Engineer: How does a nanobody grip a helical surface where greasy side chains lie among charged ones? Burying the first kind pays, but burying the second without a partner is costly. Our target is a DUF982 domain-containing protein from Kaistia.

Target sequence: MAQRPSISPRMLHHFEPVHVWEGIGKHRAISDVERAAEWLLERWPPAFSDTAAHAAARLACLEAWEDSLPAEYARAAFIVAAREAGILVPEEITGRPGRAGRVVPGR

Starting nanobody: DVQLQESGGGLVQAGGSLRLSCAASGSISSFLMVGWWRQAPGKEREFVARILFAASTRLADSVKGRFTISIDSAENTLALQMNRLKPEDTAVYYCFAADIDNYWGQGTQVTVSS

This is the structural model for those sequences.
């Protein structure tokens, strides 16, 4: 198996922030593939850690890290898993104003 | 499936050092995460150290400054260098790897006598 080059990858795998609940009334912005992988593996609700969406998010993070997938696809998979797990923060709470494609709860 | 095999455990006096190694059947550098957890008798398995994406390391507060985690790409092994060992470090140490699934080694006993 080929070895990956040694790089300083912090800047290579950023994406638009995703907000997740860290506790009651507290949330965290996740804005790169490394942080997303950390949350999936270390901070995930156990009841949702062996689902297809969780596995897909882990795979997307790995592929994005290896530059086989744009980082934005890892973001999308992370959002699906976070929503399933009940930790995705709604846009209304993050204070993001007037974006096209307003989210409607329950739809 | 992925196989993980630990080695390097044993008996050591307090203040001593041990180096644990974990060999993987696949490339150790290709996992999302590789790391070490430990379990003392009657306790839950607890985090020791891990590497994300073969680059970003994190250690438990209780072992910072004493333990070092590394990947040896040439040998395809994950290593845990344990220095200034204390009796409280006595546990079975487990190698861990994650991709879309989680994989655990069988464990290696570390015993630190006072």
């Amino acid at each position: 198996m080929a070895q990956r080059p040694s790089i300083s990858p912090r800047m290579l795998h950023h994406f638009e922030p995703v907000h997740v609940w860290e506790g009651i009334g507290k949330h965290r912005a996740i804005s790169d593939v490394e942080r997303a992988a950390e949350w999936l593996l270390e901070r995930w609700p156990p009841a949702f850690s062996d689902t297809a969406a969780h596995a897909a998010a882990r795979l997307a993070c790995l592929e994005a890290w290896e530059d086989s997938l744009p980082a934005e696809y890892a973001r999308a998979a992370f959002i699906v898993a976070a929503r399933e797990a009940g930790i995705l923060v709604p846009e209304e709470i993050t204070g993001r104003p007037g974006r096209a494609g307003r989210v409607v709860p329950g739809r | 499936d992925v196989q993980l095999q630990e080695s390097g455990g044993g008996l050591v006096q307090a203040g001593g050092s041990l180096r644990l190694s974990c060999a993987a059947s696949g490339s150790i550098s290709s996992f999302l995460m590789v790391g070490w957890w430990r379990q003392a008798p009657g306790k839950e398995r607890e985090f020791v150290a891990r590497i994300l994406f073969a680059a970003s390391t994190r250690l438990a507060d209780s072992v910072k400054g004493r333990f070092t985690i590394s990947i040896d790409s040439a040998e395809n092994t994950l290593a845990l260098q344990m220095n200034r060992l204390k009796p409280e470090d006595t546990a079975v140490y487990y190698c861990f790897a994650a991709d879309i699934d989680n994989y655990w080694g069988q464990g290696t006993q570390v015993t630190v006598s006072s």

Analyst: The site mixes leucines and a tryptophan with glutamates and arginines, and the binder meets it with all three CDR loops. Every structure and binding effect here is a computed prediction, with no laboratory measurement behind it. Numbering runs sequentially along each chain, with no antibody scheme.

Engineer: Each round mutates the incumbent, the best design so far. What happens with p.Leu32His? This CDR1 leucine rests against the target's Leu41, Arg58, Cys61 and Leu62.

Analyst: It is predicted to be severely damaging, and no reliable complex emerges. A polar ring probably suits this largely hydrophobic patch poorly.

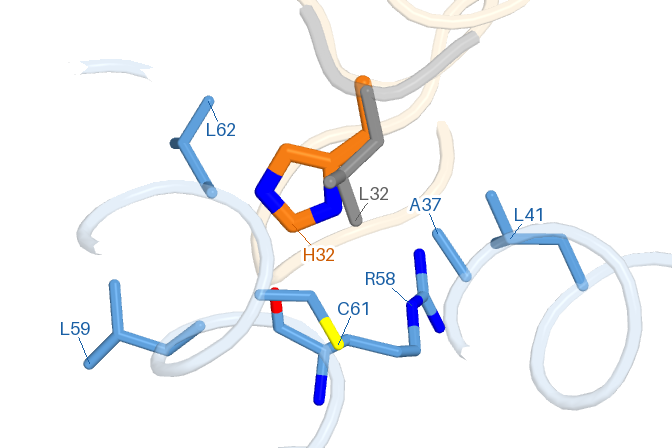
The p.Leu32His site with target Leu41, Arg58, Cys61 and Leu62, showing the old side chain in gray, the new in orange and target residues in blue. Here and below, any dashes link polar atoms that lie close in one sampled model; only those that persist from model to model count as bonds in the text.

Engineer: And p.Arg50Lys with p.Asp99Tyr? In CDR2, Arg50 forms salt bridges with target Glu38 and Glu42 but lies near the like-charged Arg35. In CDR3, Asp99 makes a backbone hydrogen bond to target Arg58.

Analyst: The pair is predicted to be tolerated, with no real gain, so the incumbent stays. Lys50 keeps the salt bridges, while Tyr99 keeps the backbone bond and leans on target Leu62. Both replacements seem to preserve the essential chemistry.

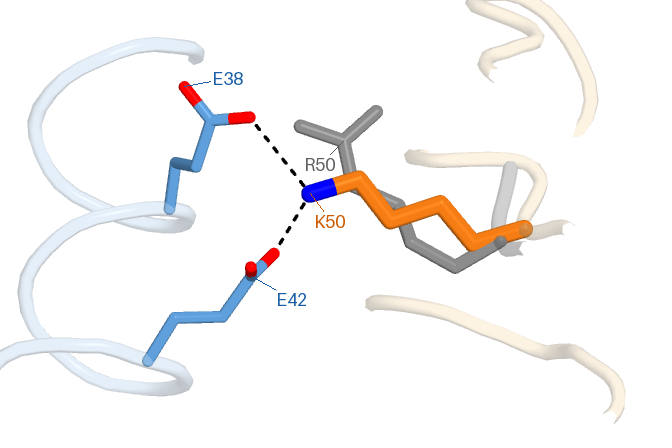
The p.Arg50Lys mutation beside target Glu38 and Glu42.

Engineer: What about p.Ser29Gly with p.Asp99Asn? Ser29 in CDR1 has no lasting target contact, and Asp99 has that backbone bond.

Analyst: This ranks about level and is not kept. Gly29 stays out of contact, and Asn99 still bonds to target Arg58, suggesting that the charge at 99 is dispensable.

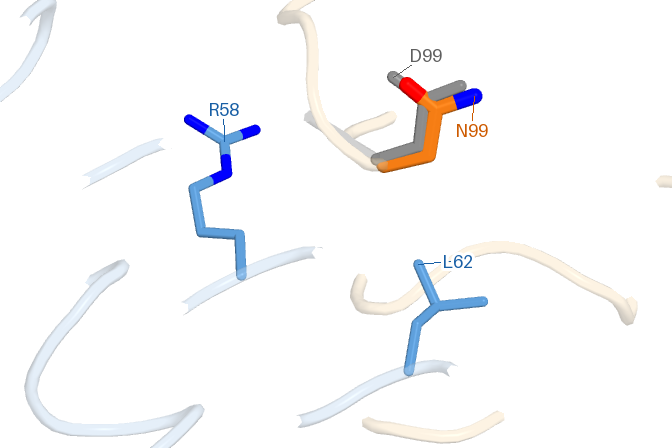
The p.Asp99Asn mutation with target Arg58 and Leu62.

Engineer: In CDR1, Ser30 only grazes target Leu62. How does p.Ser30Leu fare?

Analyst: Predicted binding is essentially unchanged, so serine stays. Leucine merely brushes target Leu62 and Glu66, probably too peripherally to bury much surface.

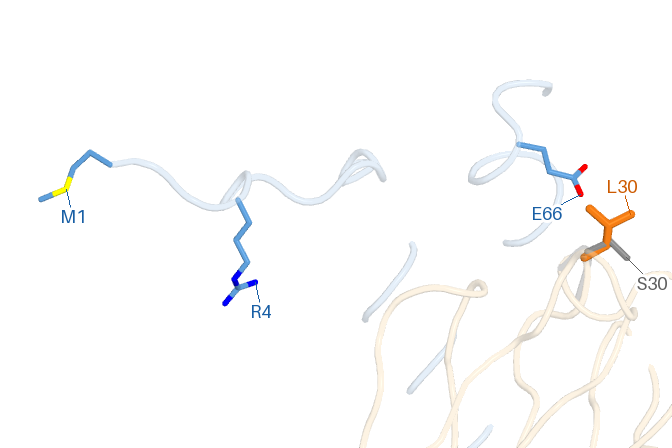
The p.Ser30Leu mutation with target Met1, Arg4 and Glu66.

Engineer: Leu52 in CDR2 lies against target Glu38. What does p.Leu52Asp do?

Analyst: It ranks far worse, and the binder's placement becomes uncertain. Aspartate would sacrifice nonpolar packing and set a negative charge beside a glutamate, and either could explain the loss.

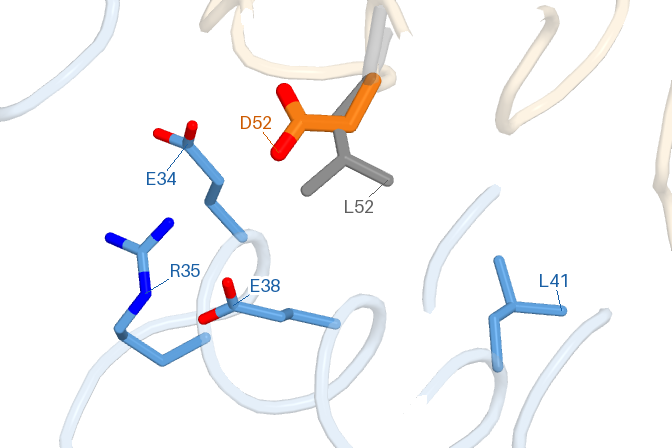
The p.Leu52Asp variant laid onto the earlier design's pose, with target Glu34, Arg35, Glu38 and Leu41.

Engineer: Suppose we take p.Asp99Gly, at the residue whose backbone bonds to target Arg58.

Analyst: That is predicted to impair binding heavily, leaving no dependable pose. Since designs with tyrosine or asparagine here hold their rank, lost charge is an unlikely cause. Glycine may instead make the loop too flexible to present its backbone.

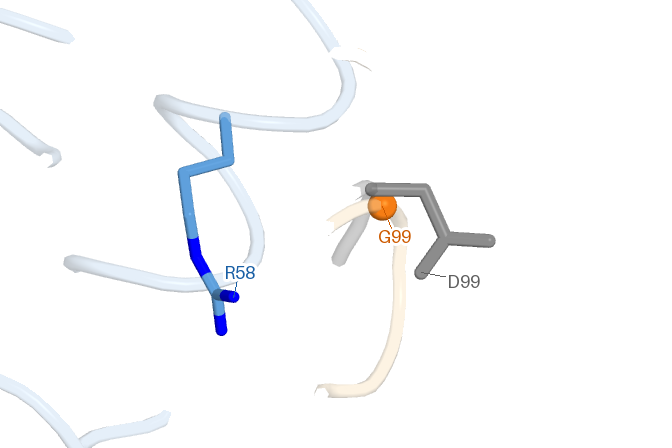
The p.Asp99Gly mutation near target Arg58.

Engineer: Back at the leucine touching target Leu41, Arg58, Cys61 and Leu62, what comes of p.Leu32Ala?

Analyst: The design ranks much worse and finds no convincing placement. Alanine is nonpolar but short, so it would likely leave a gap where leucine fills the patch.

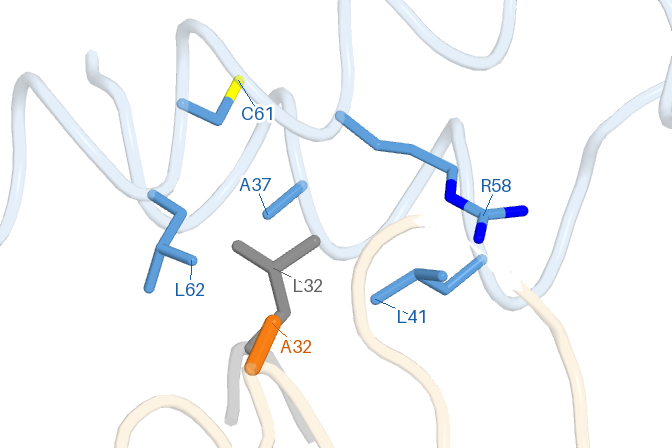
The p.Leu32Ala mutation with target Ala37, Leu41, Arg58, Cys61 and Leu62.

Engineer: How about p.Leu52Phe with p.Asp99Tyr? The old residues supply packing on target Glu38 and the backbone bond to target Arg58, respectively.

Analyst: Together they are predicted to be damaging, and the pose is unreliable. Tyr99 is tolerated alongside Lys50, so suspicion falls on Phe52, whose ring may be too bulky, though it is not tested alone.

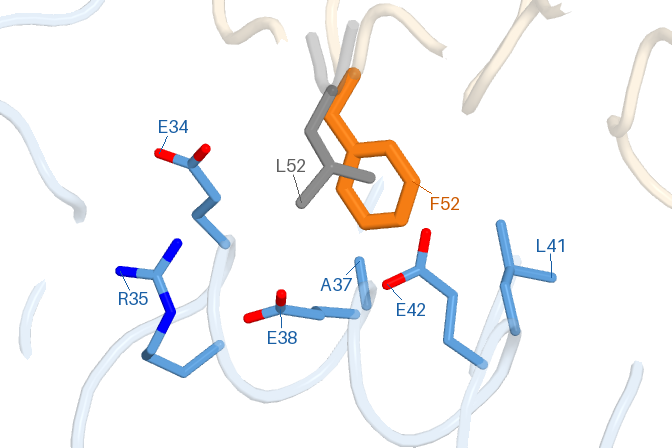
The p.Leu52Phe mutation with target Glu34, Ala37, Glu38 and Leu41.

Engineer: Phe53 in CDR2 nestles among target Val33, Glu34, Ala37, Cys61, Leu62 and Trp65. What is the verdict on p.Phe53Tyr?

Analyst: A large drop in rank, with no trustworthy complex. The added hydroxyl may crowd this mostly nonpolar hollow, or be buried without a hydrogen-bond partner.

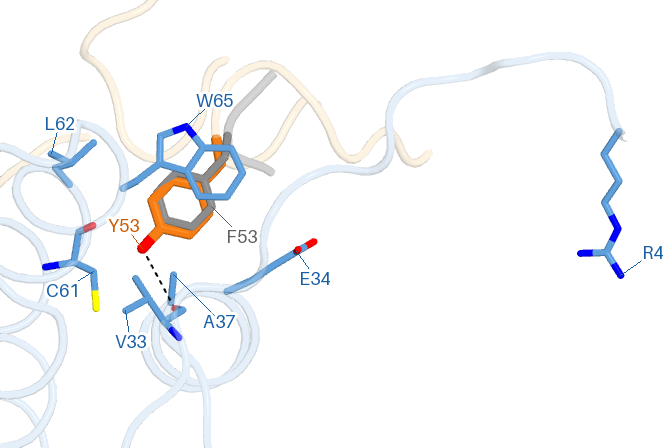
The p.Phe53Tyr mutation with target Val33, Glu34, Ala37, Cys61, Leu62 and Trp65.

Engineer: Consider p.Ser30Leu with p.Phe53Asn, changing both the serine that skims target Leu62 and the ring in that hollow.

Analyst: The combination is predicted to impair binding. Leu30 again brushes target Leu62 and Glu66, while Asn53 retains only a faint touch on Trp65. Because Leu30 alone is neutral, the likely cause is that small, polar asparagine leaves the hollow unfilled.

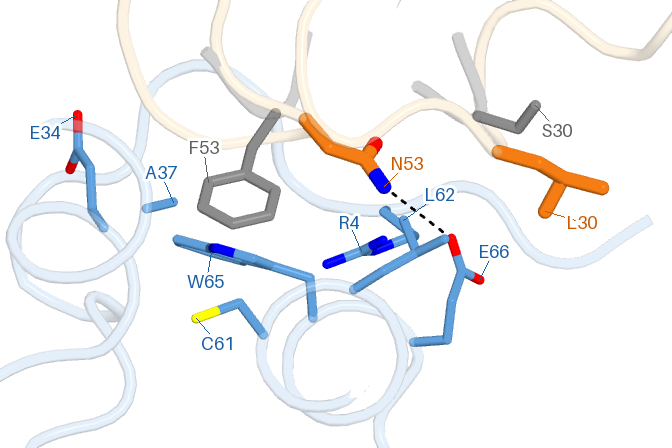
The p.Phe53Asn and p.Ser30Leu mutations with target Ala37, Cys61, Leu62, Trp65 and Glu66.

Engineer: Asp101 in CDR3 also makes a backbone hydrogen bond to target Arg58. Where does p.Asp101Arg land?

Analyst: It is predicted to be advantageous and becomes the incumbent. Arg101 makes the same backbone bond and nothing new, so the contacts don't explain the gain. A more positive binder might suit the site's glutamates, but that is conjecture.

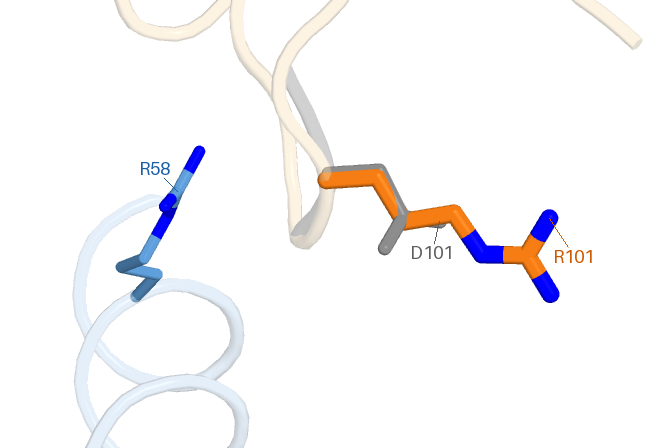
The p.Asp101Arg mutation beside target Arg58.

Engineer: In this incumbent, Phe53 touches target Val33, Glu34, Ala37, Cys61 and Trp65. What follows from p.Phe53Met?

Analyst: It ranks better and is carried forward. Met53 packs against target Val33, Glu34 and Trp65, while the binder's Leu52 now reaches target Ala37 and its Ala54 reaches Trp65. Methionine is nonpolar like phenylalanine, but its flexibility may let the neighboring residues settle closer.

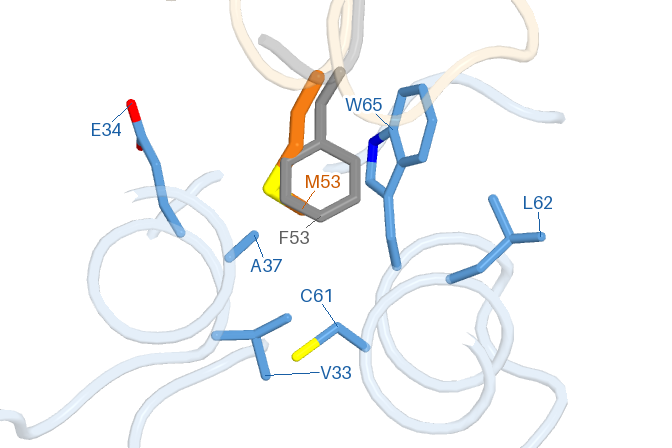
The p.Phe53Met mutation with target Val33, Glu34, Ala37 and Trp65.

Engineer: What of p.Arg50Gln? The arginine pairs with target Glu38 and Glu42, and also packs against the latter.

Analyst: The mutation is predicted to be very damaging, and no clear pose survives. Glutamine can hydrogen-bond but cannot form salt bridges. Given that the lysine design holds its rank, positive charge appears to be what matters.

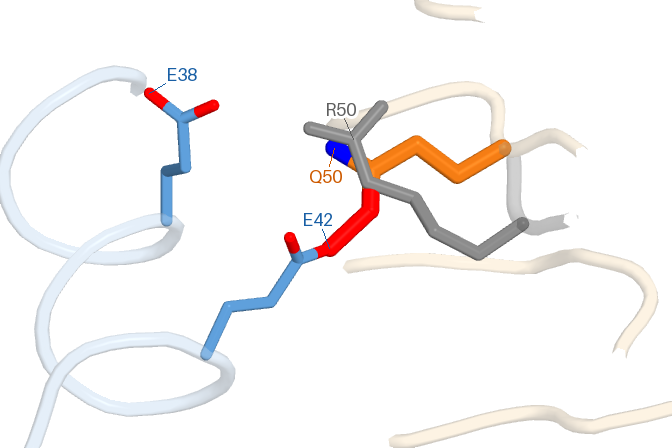
The p.Arg50Gln mutation beside target Glu38 and Glu42.

Engineer: Now take p.Ala54Ser with p.Ser56Arg, both in CDR2. Ala54 rests on target Trp65, and Ser56 hydrogen-bonds to target Glu34.

Analyst: The pair is predicted to improve binding, making this the incumbent. Ser54 stays against Trp65 and bonds to Glu34 through both backbone and side chain, while Arg56 forms a salt bridge with that glutamate. These gains plausibly outweigh Arg56's closeness to target Arg35 and the loss of Leu52's contact with target Ala37. Neither mutation can take sole credit.

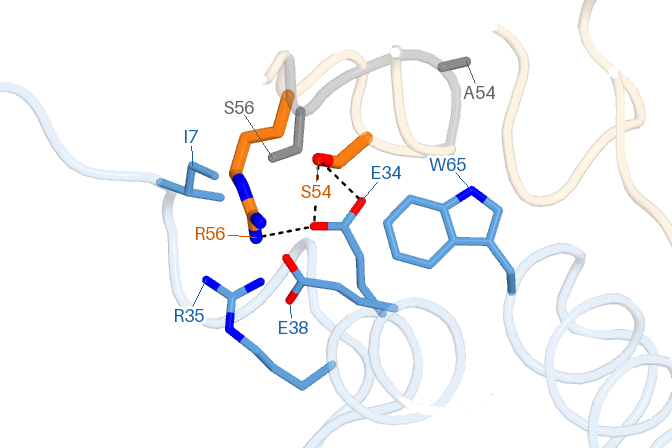
The p.Ala54Ser and p.Ser56Arg mutations, with the old binder laid onto the new pose, near target Glu34, Arg35 and Trp65.

Engineer: So Arg56 pairs with target Glu34 while sitting near target Arg35. How does p.Arg56His compare?

Analyst: It ranks worse, so arginine stays. Histidine offers Glu34 only a hydrogen bond, and the binder's Met53 loses touch with target Val33. The salt bridge is apparently worth the nearby repulsion.

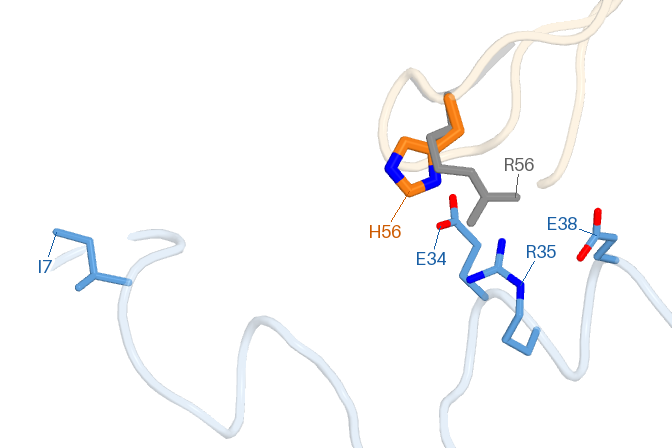
The p.Arg56His mutation with target Glu34, Arg35 and Glu38.

Engineer: And p.Ser54Gly, at the serine that bonds to target Glu34 and lies against Trp65?

Analyst: Binding is predicted to suffer, and serine is retained. Gly54 loses the bonds to Glu34 and only skims Trp65, while the binder's Ala98 comes away from target Leu41. The missing hydroxyl and a looser loop could both contribute.

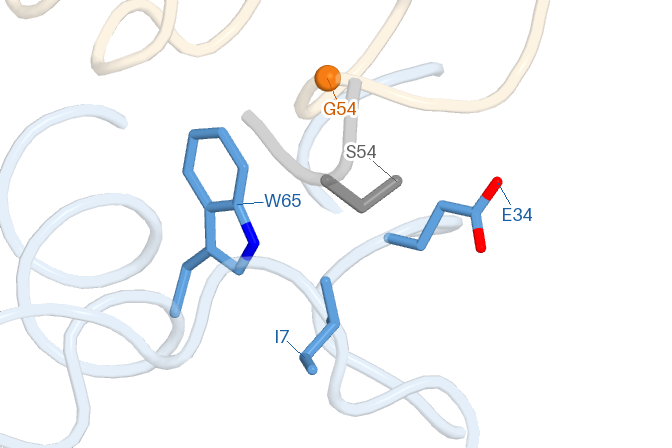
The p.Ser54Gly mutation with target Glu34 and Trp65.

Engineer: Leu32 still sits on target Leu41, Arg58, Cys61 and Leu62. What does p.Leu32Met give?

Analyst: It ranks far worse than the incumbent. Met32 still touches target Leu41, Arg58 and Leu62, but trades Cys61 for Ala37, and the binder's Met53 slips off target Val33. Those shifts seem modest for so large a loss. Taken with histidine and alanine, the result suggests a need for leucine's branched shape as well as its hydrophobicity.

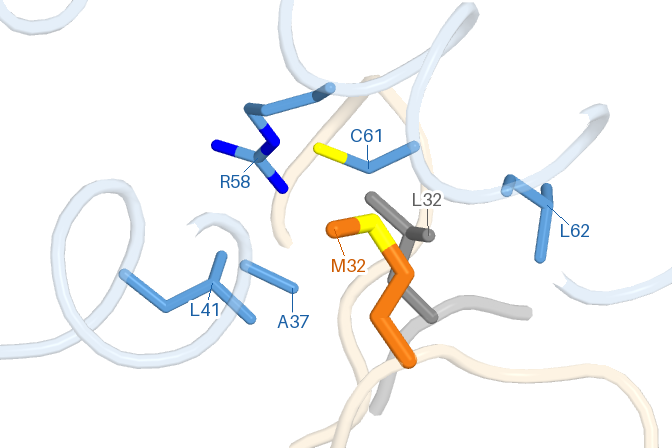
The p.Leu32Met mutation with target Ala37, Leu41, Arg58, Cys61 and Leu62.

Engineer: Which design comes out best overall?

Analyst: The one carrying p.Phe53Met, p.Ala54Ser, p.Ser56Arg and p.Asp101Arg. It ranks far better than the start, and its interface is predicted with confidence.

Final nanobody: DVQLQESGGGLVQAGGSLRLSCAASGSISSFLMVGWWRQAPGKEREFVARILMSARTRLADSVKGRFTISIDSAENTLALQMNRLKPEDTAVYYCFAADIRNYWGQGTQVTVSS

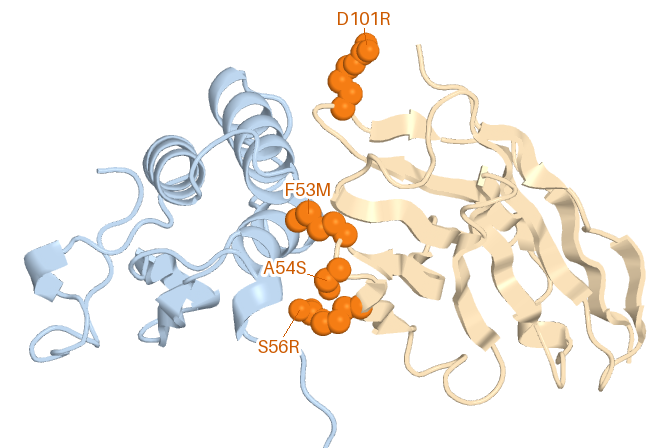
The whole final complex, with the target pale blue, the binder pale orange and side chains that differ from the start as orange spheres.

Engineer: What does this target want from a binder?

Analyst: The predictions favor closely fitted nonpolar side chains flanked by partners for the target's glutamates. On the binder, position 32 prefers leucine against target Leu41, Cys61 and Leu62. Position 53 does best with methionine, among target Val33, Ala37 and Trp65, and leucine suits 52 beside target Glu38.

For the acidic side, they favor a positive residue at 50, facing target Glu38 and Glu42, with Ser54 and Arg56 converging on target Glu34. In CDR3, positions 99 and 101 hold target Arg58 through backbone bonds, with arginine preferred to aspartate at 101. The binder's Met33, Arg58, Ala98, Ile100 and Asn102 also make contact but are untested, while the mutations at 29 and 30 offer little.

The predictions argue against shrinking or reshaping Leu32, putting polar groups at 32 or 53, placing an acid or probably a bulky ring at 52, removing the positive charge at 50 or 56, and using glycine at 54 or 99.